Student: The target is a GIY-YIG nuclease family protein from Gammaproteobacteria.

Target sequence: MVIPLLPISRDLFHVDKAVLILPFGLFLGDKVDGYAIYLIERHATNEVYIGETSDIIRRSREHHNSVRSNGQLDTKSEFSSPVINSDLVWHIWPLKVNDKYYNLTVEHLVGIRYQTRNIGKVGKRTTEFYGYIFTTSDGKEIHTFCKELFYTMYNLPSNPSKRLLKQRGIVEWLATEEDVREAYASVFEQS

Starting minibinder: MSKKIKKLSEKYYELYEEMRPYKEELIKFQSKMEDKLPDIDPSEELDFFEEFVEEMKKLVEELQK

Predicted complex (target, then binder):
């Protein structure tokens, strides 16, 4: 059974249910620590763009202005046609300040949940990265998107050699999508 | 984040989903509301969002007759 190195509670995070959903350009002045994952949905085509930012208000304004000026969210967005702000809906998951491993993990989970529909992109490219599996000497299979966290928790140096990992009875593999869905099954449940 | 904002957001999303069959009507409505944004002071944005949701509710009710 694949075990998550960093468990995510369904009570605290849902990939299917953003915390805040807003029409285009309406940025309420509410302060949500500044860090967020956001998904911009184009209503007319069901296309999505996924992003992460340390300052959601600034980033939202940048996207809004770019759409108004150029018909695109940024120079790398690949919507099928020029877009207008009135066709957009914002889905926002606030992130935790100073918890980079949590933030990176939930960003990947949101990206995996929506990436197969019509890819928004981190940098316009669809990346099929599903993290890592670490098989430990006791036979556990441990999943993480953040291998540096694994190394820290297992008292390994940064960038440990394959020889050192073997001495510790650890094998590092690239994970599959099924590995992620097994490790985070509760996060991907719909009801 | 205030409880009021979360409630308005939830209402907005419910109405948005009910508007899925009415794509052109949604875009037209949201364009009309966007045209008002330059006149809205930041301190008034929450009141404007309430108006947005109320007008959208009326539109959905009209479309579903």
């Amino acid at each position: 059974m694949v075990i998550p190195l960093l468990p995510i509670s369904r009570d605290l995070f849902h990939v299917d249910k953003a915390v805040l959903i807003l029409p285009f350009g309406l940025f309420l002045g509410d302060k949500v620590d500044g860090y967020a994952i956001y998904l911009i949905e184009r209503h007319a085509t069901n296309e999505v763009y996924i992003g992460e930012t340390s300052d959601i208000i600034r980033r939202s304004r940048e996207h809004h202005n770019s759409v108004r000026s150029n018909g695109q969210l940024d120079t790398k967005s690949e919507f099928s046609s020029p877009v207008i702000n009135s066709d957009l809906v914002w889905h926002i998951w606030p992130l935790k300040v100073n918890d980079k491993y949590y933030n990176l993990t939930v960003e990947h989970l949101v990206g995996i949940r929506y990436q197969t529909r019509n890819i928004g992109k981190v940098g316009k490219r669809t990346t099929e990265f599903y993290g890592y599996i670490f098989t430990t000497s006791d036979g556990k299979e441990i999943h993480t998107f953040c291998k540096e966290l694994f190394y820290t928790m297992y008292n390994l140096p940064s960038n440990p050699s394959k020889r050192l990992l073997k001495q510790r009875g650890i094998v590092e593999w690239l994970a599959t999508e099924e590995d992620v869905r097994e490790a985070y099954a509760s996060v991907f449940e719909q009801s | 984040m205030s409880k009021k904002i979360k409630k308005l957001s939830e209402k907005y999303y419910e109405l948005y989903e009910e508007m899925r069959p009415y794509k052109e009507e949604l875009i037209k409505f949201q364009s009309k509301m966007e045209d008002k944004l330059p006149d809205i002071d930041p301190s008034e944005e929450l009141d404007f969002f309430e108006e947005f949701v109320e007008e959208m509710k009326k539109l959905v009710e009209e479309l579903q007759k």

Tutor: Every structure and outcome here is a computed prediction, with no measured affinity behind it.

Student: Which way does predicted affinity move with S2D+F52S in the binder?

Tutor: Sharply downward, with no reliable bound arrangement, so we keep the starting design. S2 has no lasting contact with the target, whereas F52, on the binder's third helix, rests against target P23. Replacing that ring with a small polar serine probably removes useful nonpolar contact, though the pair doesn't isolate either substitution.

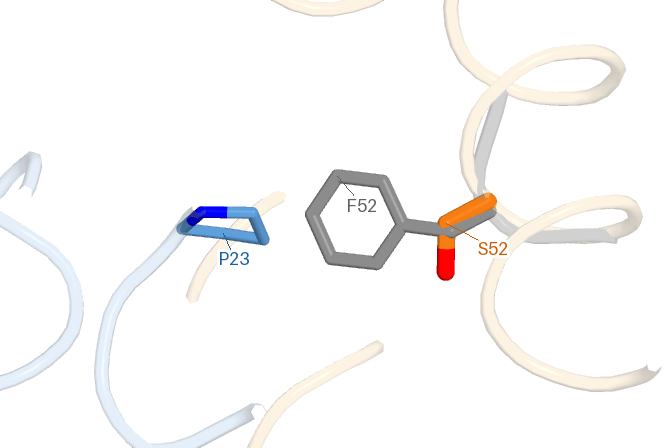
F52S near target P23, overlaid on the earlier pose, with the old side chain gray, the new one orange and target residues blue. Only one of the repeated predictions is pictured each time, with dashes for its possible hydrogen bonds; a bond that most other predictions lack is treated as absent in the text.

Student: Would I regret ordering M1F+E45D, going by predicted binding?

Tutor: Not really; it is about unchanged, and neither substitution is kept. At the binder's N-terminus, phenylalanine retains methionine's contacts with target V19, L20 and V32 and also reaches P94. On the third helix, D45 gives up a hydrogen bond to the backbone of target L28, keeps the one to G29 and forms a salt bridge with K31. New contacts need not add up to a better design.

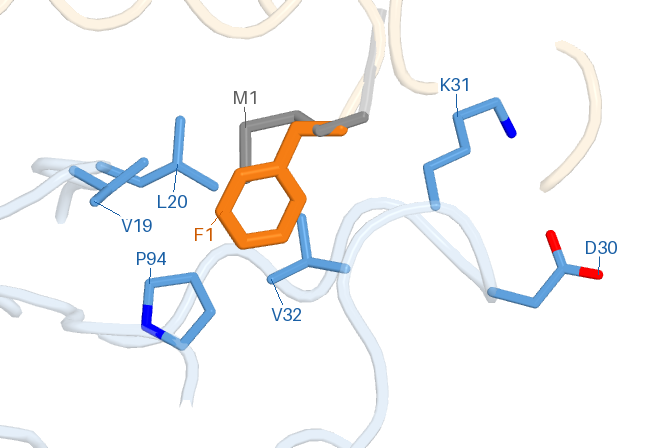
M1F among target V19, L20, V32 and P94.

Student: Does L37Y weaken the modelled hold on the target?

Tutor: Yes, greatly, and the binder no longer settles into a dependable position. L37, on its second helix, lies against target F24. Tyrosine is bulkier and ends in a polar hydroxyl, so it may not fit where leucine does.

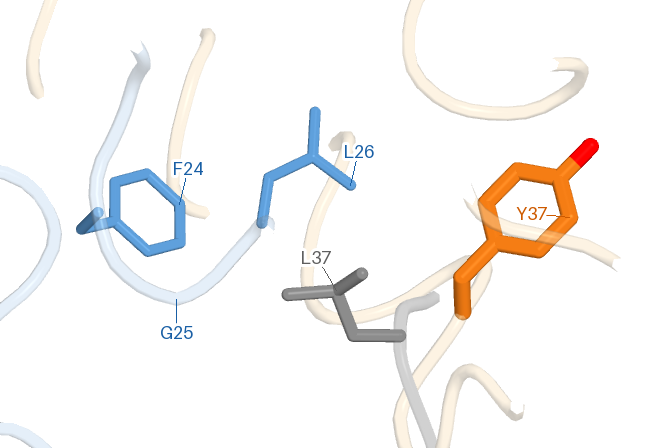
L37Y by target F24, G25 and L26, superimposed on the earlier pose.

Student: In what direction, if any, would Y12E move predicted binding?

Tutor: Far downward, leaving no trustworthy complex. Y12, on the binder's first helix, covers a hydrophobic patch of target I21, L22, P23 and V89. Glutamate takes away the broad ring and brings a charge that would be costly to bury there.

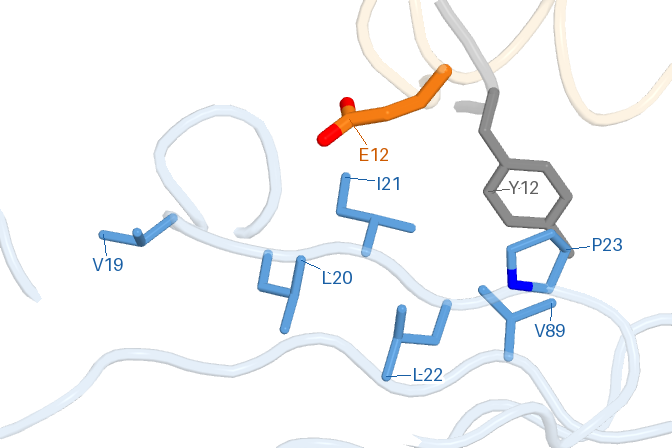
Y12E with target I21, L22, P23 and V89.

Student: Predicted gain, loss or no change from Y16K?

Tutor: A large loss, with no convincing placement on the target. One helical turn beyond Y12, the binder's Y16 sits against target H43 and V89. A flexible, charged lysine is probably a poor replacement for that flat aromatic surface.

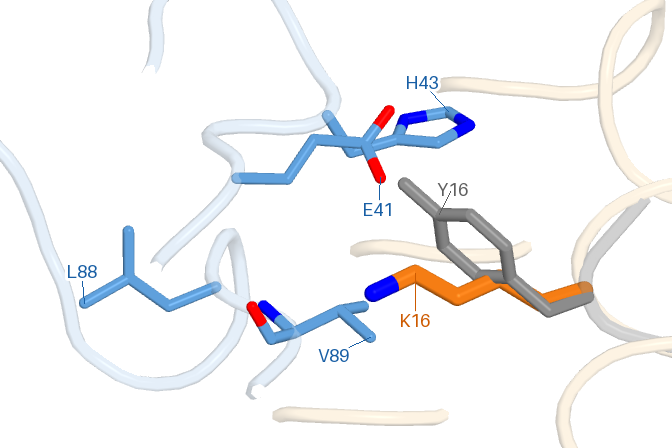
Y16K near target E41, H43 and V89, placed on the earlier pose.

Student: Which direction does computed affinity take with S9M?

Tutor: Steeply downward, and the binding mode becomes uncertain. S9, on the binder's first helix, hydrogen-bonds to the backbone of target I21, in a strand. Methionine has no hydroxyl to make that bond, and its length may crowd a place where the two proteins come close.

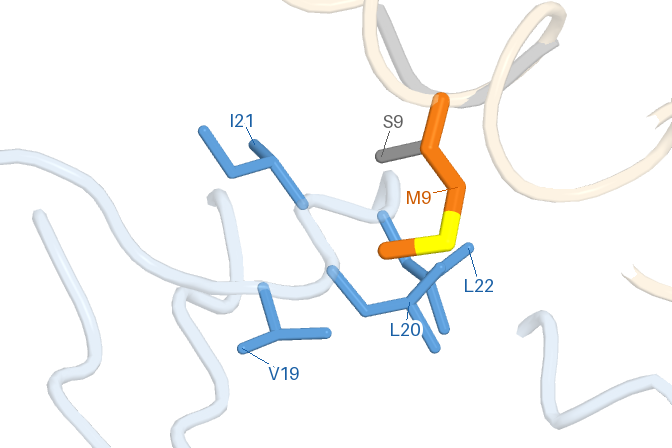
S9M beside target L20, I21 and L22, overlaid on the earlier pose.

Student: Is S9T+R20I an order I'd regret, as far as binding goes?

Tutor: Probably; predicted binding gets much worse. The binder loses S9's bond to target I21, along with R20's salt bridge to target E41 and hydrogen bond to N46. Neither replacement finds a lasting partner. The binder shifts: its Y13 gains target V89 and its Y16 gains S86 and D87, while its M1 leaves V19 and L20 and its Y12 leaves I21. Either substitution could be responsible.

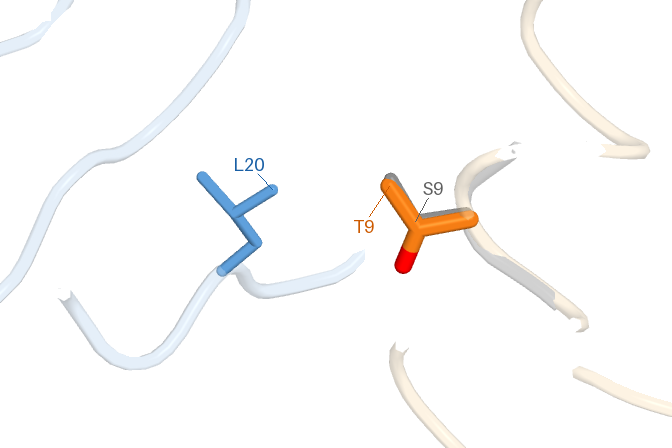
S9T near target L20, with the old binder superimposed on the new pose.

Student: Does S9V alone loosen the predicted grip?

Tutor: Yes, severely, with no credible docking. Valine is compact, but it branches close to the backbone and cannot hydrogen-bond to target I21. Taken with the methionine and threonine variants, this suggests that binder position 9 needs a small, unbranched side chain with a hydroxyl, although threonine never appears on its own.

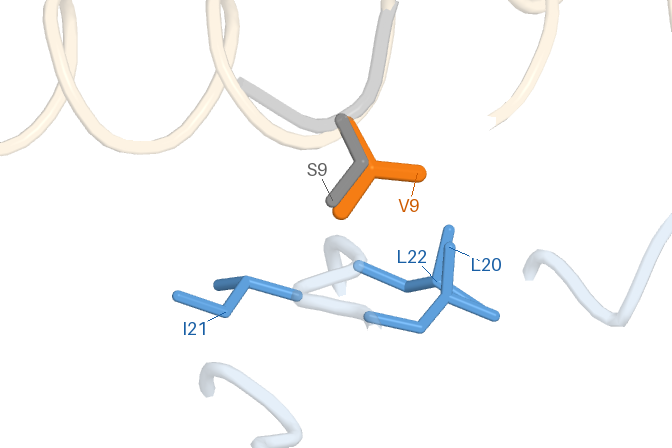
S9V next to target L20, I21 and L22, placed on the earlier pose.

Student: Where, if anywhere, would F49R move modelled binding?

Tutor: A long way down, and no well-defined complex emerges. F49, on the binder's third helix, nestles among target L22, P23, L26 and L28. These are all nonpolar, so arginine's charge would likely go uncompensated where the ring used to fit.

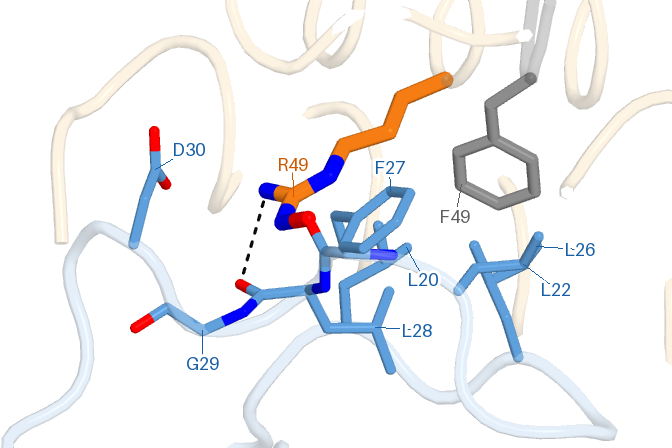
F49R with target L22, L26, F27 and L28.

Student: Gain, loss or no change in the prediction for R20K?

Tutor: A loss. Lysine keeps the positive charge, yet holds neither the salt bridge to target E41 nor the hydrogen bond to N46, and the binder changes position. Arginine's longer reach and branched hydrogen-bonding tip seem to matter beyond charge alone.

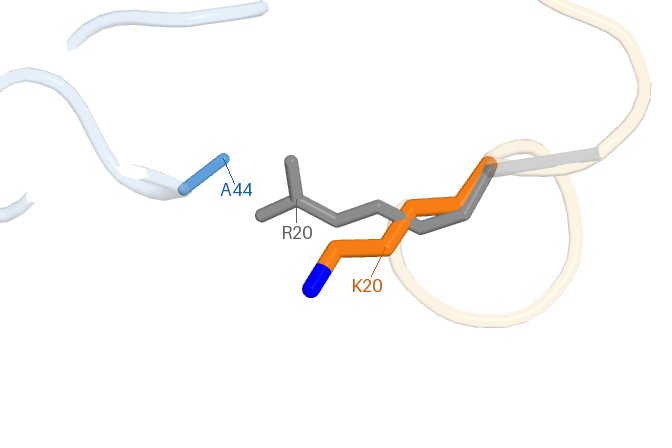
R20K near target A44, with the old binder overlaid on the new pose.

Student: Which way does expected affinity go with E45K?

Tutor: Essentially nowhere, so the starting design remains the best design so far. The binder's E45 hydrogen-bonds to the backbone of target L28 and G29, whereas lysine only grazes F27 and L28. Elsewhere, binder Y16 gains a hydrogen bond to target E41. Tolerating a charge reversal suggests that the original bonds at position 45 are dispensable.

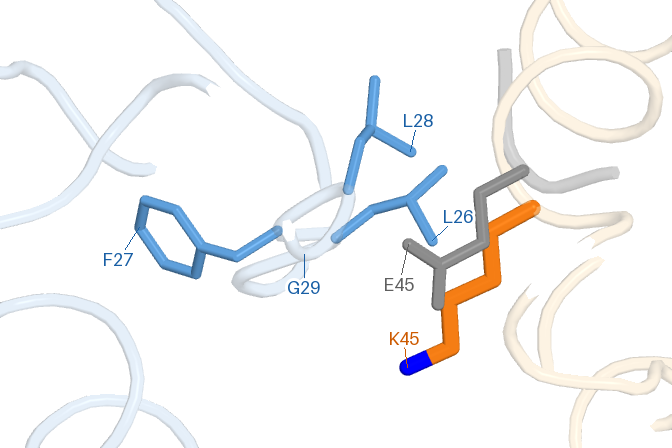
E45K alongside target F27, L28 and G29.

Student: Would the binding prediction make me regret ordering I27T?

Tutor: No, predicted binding improves, and this becomes the best design so far. On the binder's second helix, I27 puts a hydrocarbon side chain against charged target D87. Threonine keeps the branched shape but hydrogen-bonds to both D87 and H43, which plausibly suits this polar patch better. The bond from binder Y16 to target E41 appears too, but it also accompanies E45K without an overall gain.

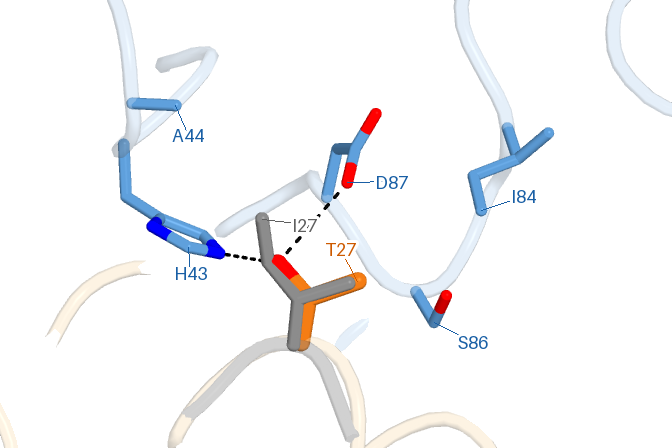
I27T with target H43, S86 and D87.

Student: With T27 in place, does Y12F+P42E reduce the computed hold?

Tutor: Yes, it does, so both are dropped. F12 touches the same target residues as tyrosine: I21, L22, P23 and V89. E42, on the binder's third helix, meets target G29 where proline had no steady partner, and binder L37 loses target L26. These contacts don't clearly explain the decline. The missing hydroxyl could matter, or losing proline could alter the helix.

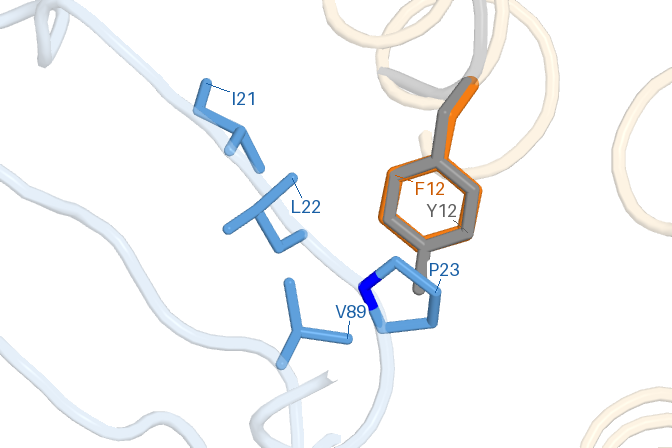
Y12F against target I21, L22, P23 and V89.

Student: In what direction, if any, would Y13R+E45L shift predicted binding?

Tutor: Upward, and both join T27 in the best design so far. On the binder's first helix, Y13 touches target I21. Arginine keeps that contact, hydrogen-bonds to the backbone of target A18 and lies along K17, despite their like charges. Binder position 45 moves from target L28 to F27, whose ring is a natural partner for leucine. Binder L37 loses target L26 here too, so that loss need not spoil a design. The new bond and the nonpolar pairing could each help, and I can't divide the credit.

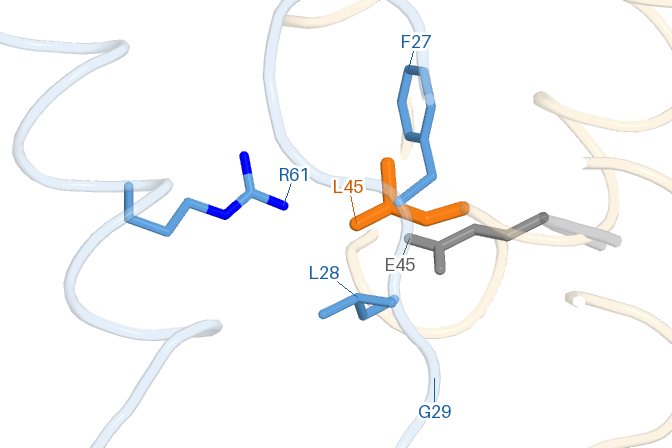
E45L near target F27, L28 and G29.

Student: From there, is R13L+L37A a predicted gain, loss or no change?

Tutor: A large loss, so R13 and L37 stay. L13 still touches target I21 but gives up K17 and the backbone bond to A18. A37 no longer holds target F24 or F27, presumably because it is too short. Alongside L37Y, that hints at a preference for a medium-sized hydrophobic residue at 37, though position 13 may share the blame here.

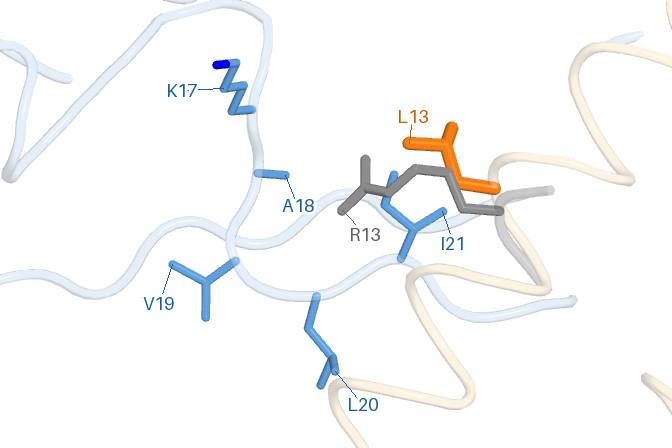
R13L beside target K17, A18 and I21.

Student: Which direction does modelled affinity move with M1Q+L46I?

Tutor: It stays about level, and neither is carried forward. Glutamine loses the binder's N-terminal contact with target L20. On the third helix, I46 just brushes target L28, where leucine had no regular contact. Both positions appear peripheral, although small opposing effects could cancel.

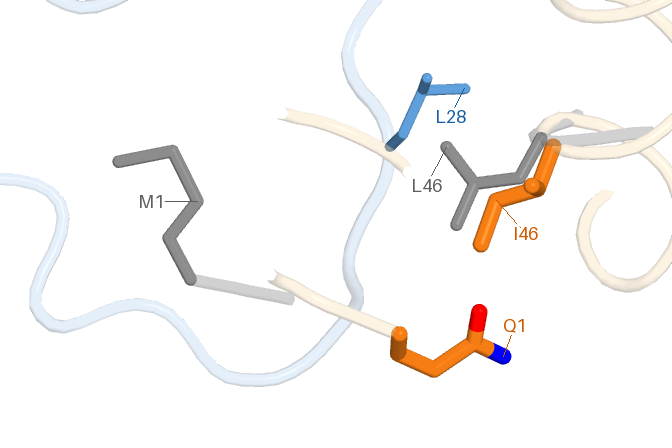
M1Q+L46I with target L28, the old binder superimposed on the new pose.

Student: So which design comes out best overall?

Tutor: The one carrying Y13R+I27T+E45L, which is predicted to bind far better than the start and has a confidently modelled interface.

Final sequence: MSKKIKKLSEKYRELYEEMRPYKEELTKFQSKMEDKLPDIDPSELLDFFEEFVEEMKKLVEELQK

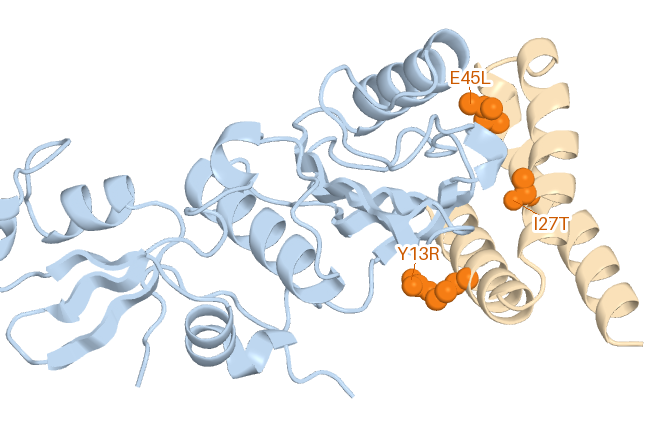
The whole final complex, with the target pale blue, the binder pale orange and side chains that differ from the start as orange spheres.

Student: What does this target want from a binder?

Tutor: The predictions favor nonpolar cover for the target's stretch from I21 to F27. That means aromatic rings at binder positions 12 and 49, probably also at 52, and a leucine-sized side chain at 37. They also favor tyrosine at 16, against target H43 and V89.

Around that core, they favor precisely placed polar groups: binder S9 for the backbone of target I21, R20 for target E41, and T27 for target H43 and D87. R13 and L45 are favored as a pair, reaching the target's A18 backbone and F27 ring. Binder Q30 and E34 keep their bonds to target S86 and R68, but no variant tests them. Positions 1 and 45 look relatively tolerant.

The predictions argue against charged replacements for the rings at 12, 16 and 49, larger or branched residues at 9, tyrosine at 37, and treating lysine as equivalent to arginine at 20.